# Nanobody substitutions against a bacterial ATP:cob(I)alamin adenosyltransferase

A proline set in a β-strand marks this site on a bacterial ATP:cob(I)alamin adenosyltransferase, where it lies among aliphatic side chains and scattered acidic ones. Every structure and outcome here reflects a computed picture of the interface rather than an experiment.

Target: MSASLTYDTARRVLEAGIARAEEIGQPMNIAVVDDGGHLLAFGRMDGAIKASIDISTRKAVTSVLMALPTADLTPLVQPGAELYGLEQTAGGMVTFGGGVPLVRDGEIVGAVGVSAGSVEQDVTVATAAAAALEG

Starting nanobody: DVQLVESGGGVVQPGGSLRLSCVASGYYFGISDMGWYRQAPGKEREKVAHIVFSYNIYYADSAKGRFTISRDESKNTVYLQMNSLRPEDTAAYYCRAKSFFLKAEYWGQGTLVTVSS

Numbering is sequential along each chain, not by an antibody scheme. All substitutions are in the nanobody, and each mutant is built from and compared with the incumbent, the best design so far.

## F29L/Y55I/F101L

F29L/Y55I/F101L performs about as well as the incumbent in silico and is not kept. In CDR2, I55 retains tyrosine's packing on target V100, T127 and A130 and adds A131, but cannot hydrogen-bond to the target's P101 backbone. In CDR1, position 29 leaves target L76 and merely grazes L68, while in CDR3, position 101 loosens its contact with target M66 and L68.

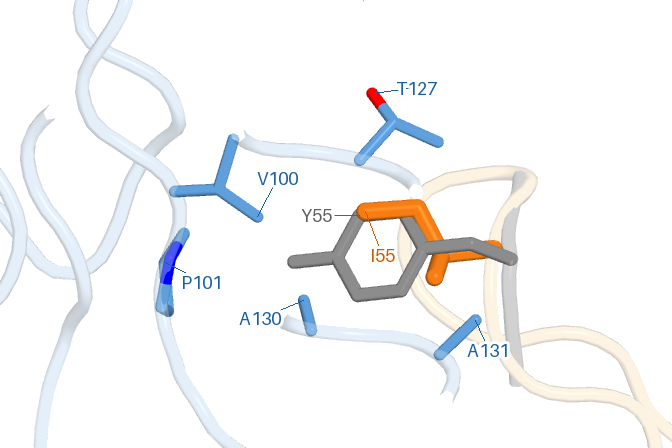
Y55I beside target V100, P101, T127, A130 and A131, with the old side chain gray, the new one orange and target residues blue. Only one of the repeated predictions is pictured each time, with dashes for its possible hydrogen bonds; some don't hold up in repeat predictions, and the text doesn't count them.

## Y27K

Y27K is expected to make little difference. A hydrogen bond from CDR1 to target E82 becomes a salt bridge, perhaps an even trade once the cost of desolvating the charges is paid. Tyrosine stays.

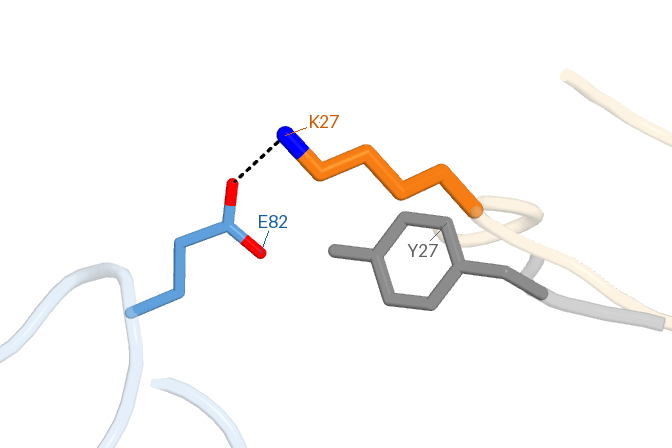
Y27K with target E82.

## Y27M/V52P/Y55G

Y27M/V52P/Y55G underperforms in silico, and no reliable complex emerges. It removes the hydroxyl that bonds to target E82, constrains the CDR2 backbone beside target V103, and strips away the side chain covering target V100, T127 and A130. Any of these could be responsible.

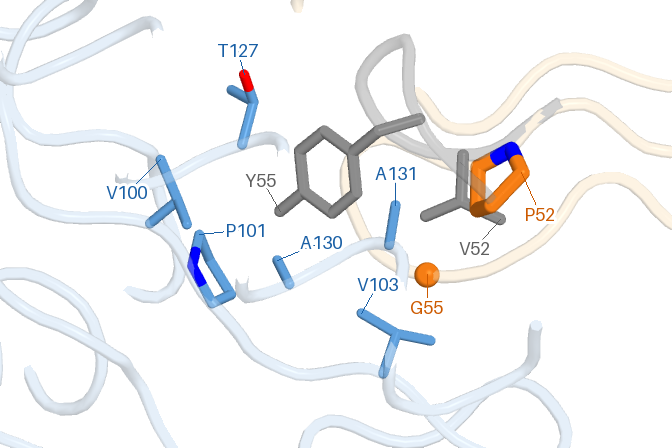
Y55G and V52P laid onto the earlier design's pose, near target V100, P101, V103, T127, A130 and A131.

## S32W/Y55F/F101E

S32W/Y55F/F101E is expected to hurt and leaves the pose uncertain. Tryptophan adds bulk where CDR1 brushes target A67, F55 lacks the hydroxyl for the target's P101 backbone, and glutamate puts charge where a ring met target M66 and L68. Their effects cannot be separated.

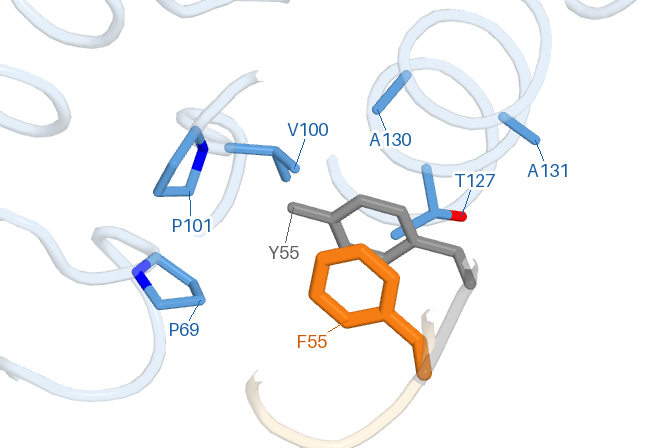
Y55F among target P69, V100, P101, T127, A130 and A131.

## F100V

With F100V, the design underperforms in silico and has no dependable placement. The CDR3 phenylalanine spans target V103, G106 and I108, a surface that valine is probably too short to cover.

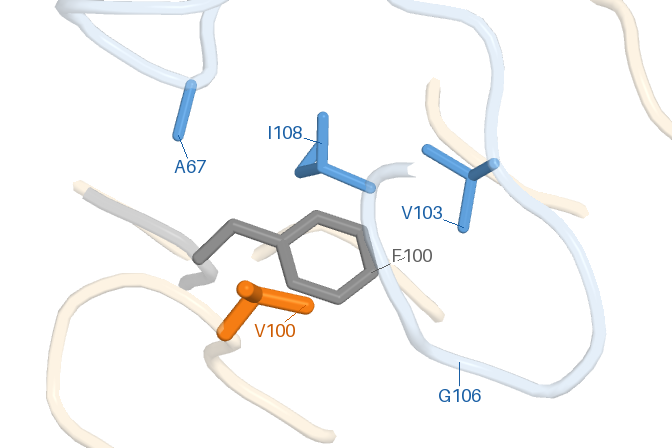
F100V near target A67, V103, G106 and I108.

## F101I

F101I is also expected to hurt. The original ring rests on target M66 and L68, whereas the mutant cannot be placed with confidence. Since leucine was tolerated here alongside other changes, isoleucine's β-branched shape may matter more than the loss of aromaticity.

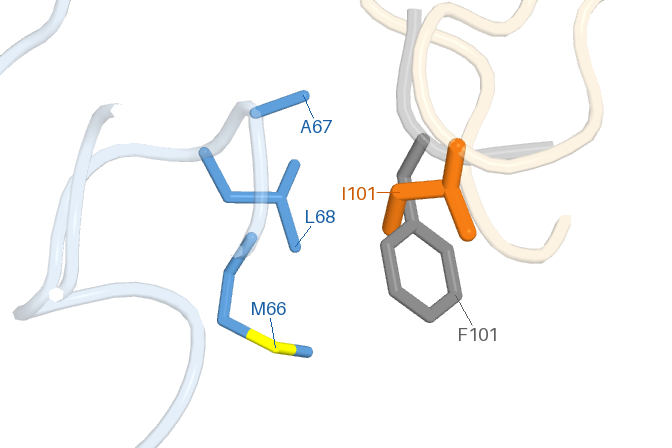
F101I beside target M66, A67 and L68.

## Y58D

Y58D comes out level in silico and is set aside. Neither residue at this CDR2 position touches the target consistently. Nearby N56 gains a hydrogen bond to the target's V103 backbone, without evident benefit.

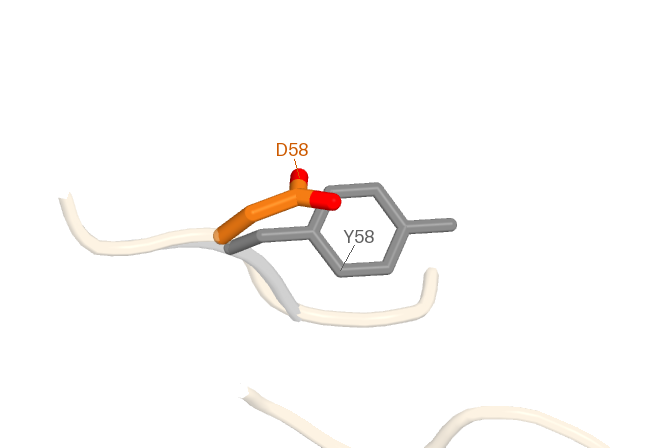
Y58D, with no target residue close enough to be drawn.

## V52I

V52I outperforms the incumbent in silico and replaces it. The longer side chain keeps target V103 and reaches G106, plausibly filling space left open by glycine. Its neighbors adjust: the nanobody's N56 packs on target V103 and hydrogen-bonds to E134, while its F100 gives up V103.

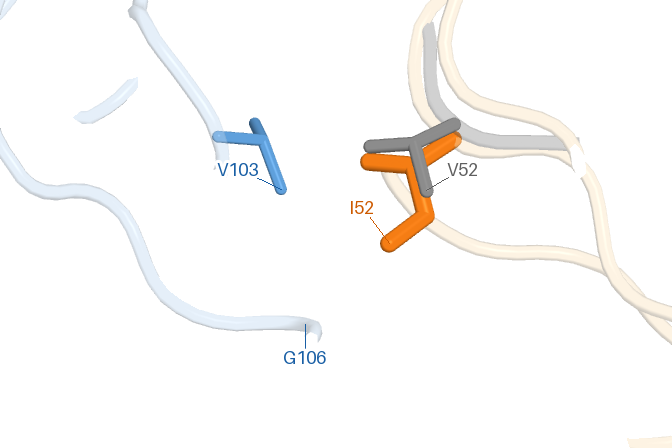
V52I against target V103 and G106.

## Y55L

Y55L is expected to hurt, with no well-defined complex. Tyrosine lies against target helix residues T127, A130 and A131 and bonds to the P101 backbone. Leucine cannot make that bond, but neither could the isoleucine tolerated earlier in combination, so side-chain shape or context probably also matters.

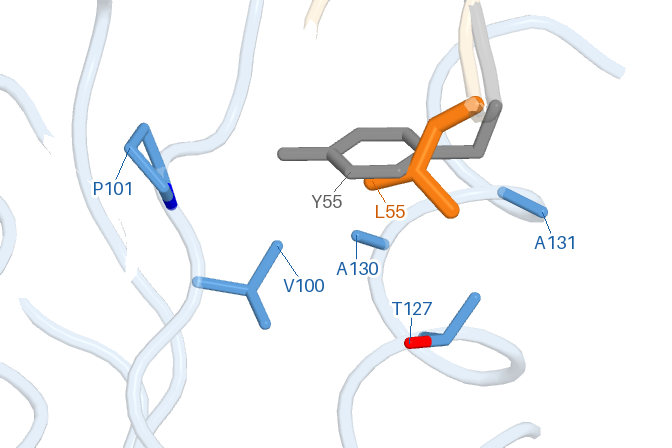
Y55L near target V100, P101, T127, A130 and A131.

## K98R

By a wide margin, K98R outperforms the incumbent in silico, and it is carried forward. The CDR3 lysine has no stable contact, whereas arginine forms a salt bridge with target E107 and a hydrogen bond to the G106 backbone. Its longer reach and branched guanidinium group likely let it engage both. The gain comes despite the nanobody's Y27 losing target E82 and its F100 losing G106.

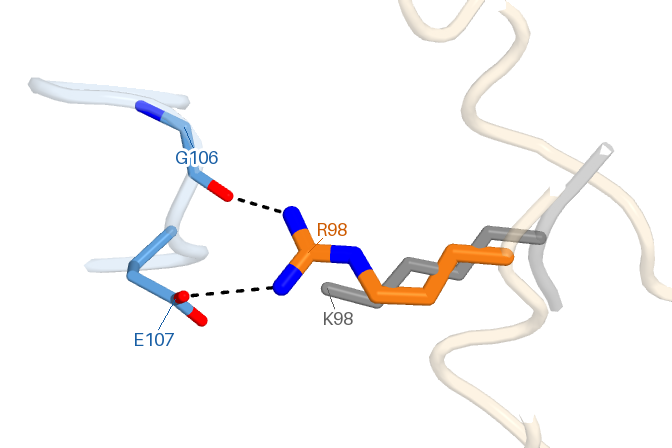
K98R with target G106 and E107.

## F53Y

F53Y underperforms in silico. The CDR2 phenylalanine nestles among target P69, P101, V103 and I108. Tyrosine adds a hydrogen bond to the target's A67 backbone but loses I108, and the nanobody's F29 picks up target L83. Accommodating the hydroxyl may shift the ring from a better nonpolar fit.

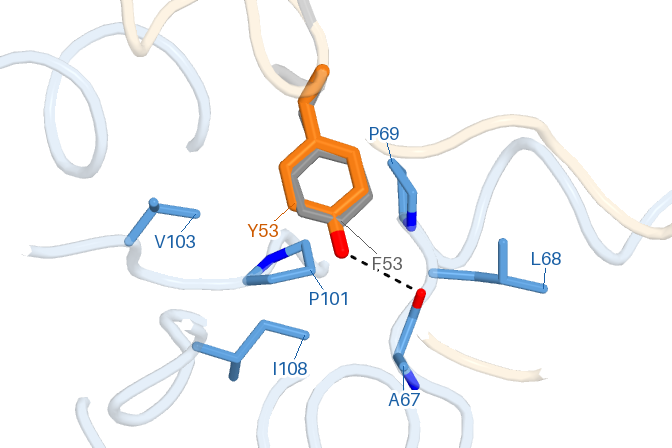
F53Y among target A67, L68, P69, P101, V103 and I108.

## F100I

F100I is expected to hurt badly. Isoleucine still meets target I108, but in CDR2, I52 loses target G106 and N56 loses both its packing and its backbone bond with target V103. The phenylalanine may therefore help hold the neighboring loop in place.

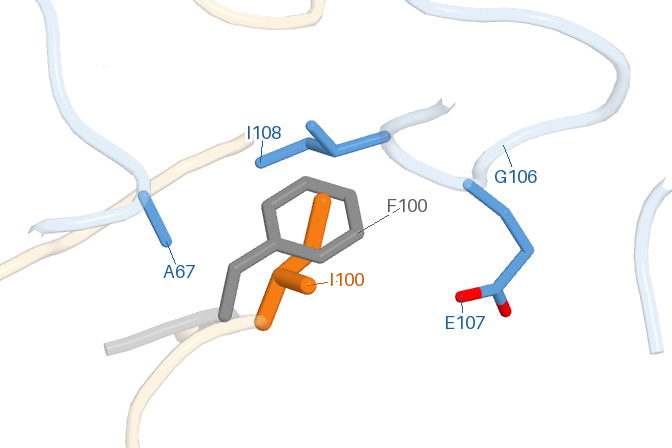
F100I near target A67, G106, E107 and I108.

## Y28T/S32D/L102F

Y28T/S32D/L102F is expected to help, and the set joins V52I and K98R in the incumbent. T28 skims target E82 where tyrosine had no lasting contact, and CDR3 position 102 makes none before or after. Position 32, formerly brushing target A67 and L68, now brings a negative charge close to target D72. These contacts do not explain the gain, and no single substitution can be credited.

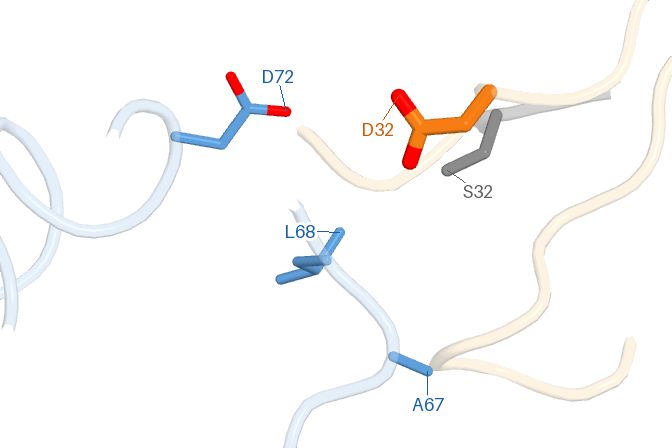
S32D beside target A67, L68 and D72.

## D32M

D32M is predicted neither to help nor to hurt. Methionine removes the like-charge pairing and packs on target L68 and D72, which suggests that the repulsion costs little or that its relief is offset. Aspartate remains.

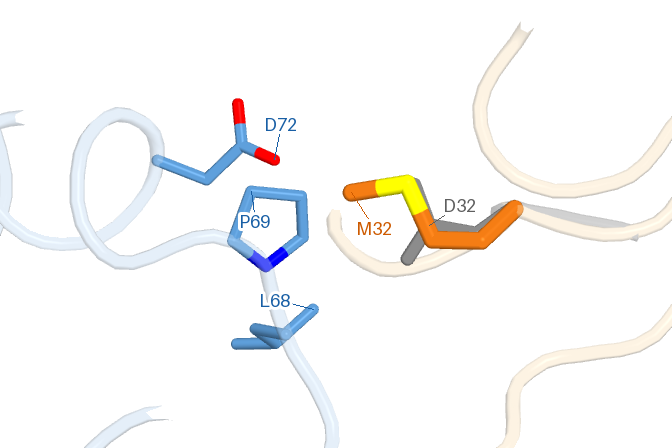
D32M with target L68, P69 and D72.

## I52N

I52N underperforms severely in silico, yielding no trustworthy pose. A polar amide replaces the hydrocarbon lying on target V103 and G106, where it probably cannot recover the hydrogen bonds it would make with water.

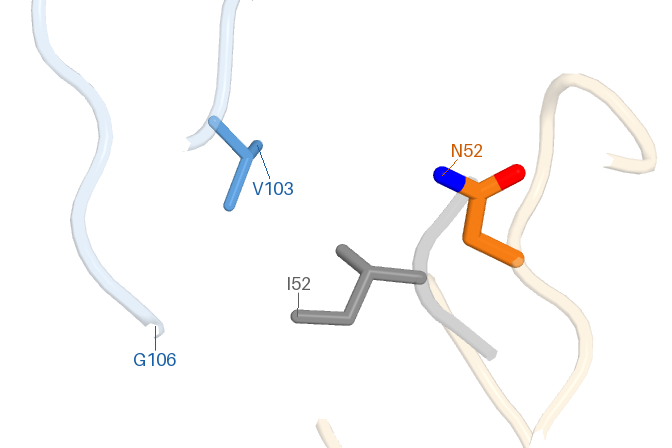
I52N near target V103 and G106.

## F100H

F100H is expected to hurt. Histidine keeps target I108 and adds a hydrogen bond to the G106 backbone, and the nanobody's D32 no longer sits close to target D72. These changes look favorable and do not explain the result, although a smaller, more polar ring may suit this nonpolar spot less well.

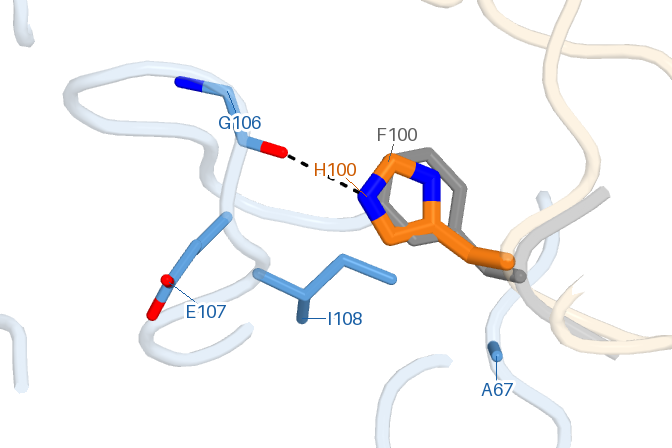
F100H beside target A67, G106, E107 and I108.

## The resulting design

The best design carries Y28T/S32D/V52I/K98R/L102F. It far outperforms the starting nanobody in silico, and its interface is confidently predicted.

Final nanobody: DVQLVESGGGVVQPGGSLRLSCVASGYTFGIDDMGWYRQAPGKEREKVAHIIFSYNIYYADSAKGRFTISRDESKNTVYLQMNSLRPEDTAAYYCRARSFFFKAEYWGQGTLVTVSS

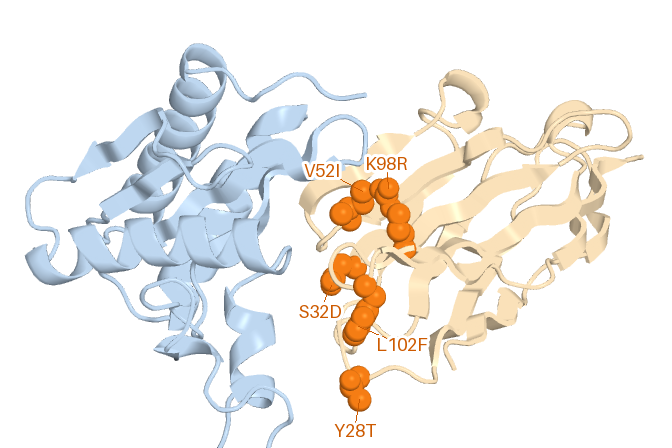
The whole final complex, with the target pale blue, the nanobody pale orange and side chains that differ from the start as orange spheres.

## What this target wants from a binder

The predictions favor close nonpolar packing on the target's strands, edged by polar contacts. In the nanobody's CDR2, they favor isoleucine at 52 over target V103 and G106, phenylalanine at 53 among P69, P101, V103 and I108, and tyrosine at 55 between the strand and the T127–A131 stretch of helix. In CDR3, they favor arginine at 98 for target E107 and the G106 backbone, and phenylalanines at 100 and 101 for target I108 and M66, respectively.

Other nanobody contacts are modelled but not tested individually: N56 with target V103 and E134, F29 with target L68 and L76, and framework K75 in a salt bridge with target D72. Positions 27, 32 and 58 each tolerate a change in charge.

The predictions disfavor asparagine at 52, tyrosine at 53, leucine at 55, valine, isoleucine or histidine at 100, and isoleucine at 101. At 53 and 100, a new hydrogen bond does not make up for replacing a well-fitted phenylalanine.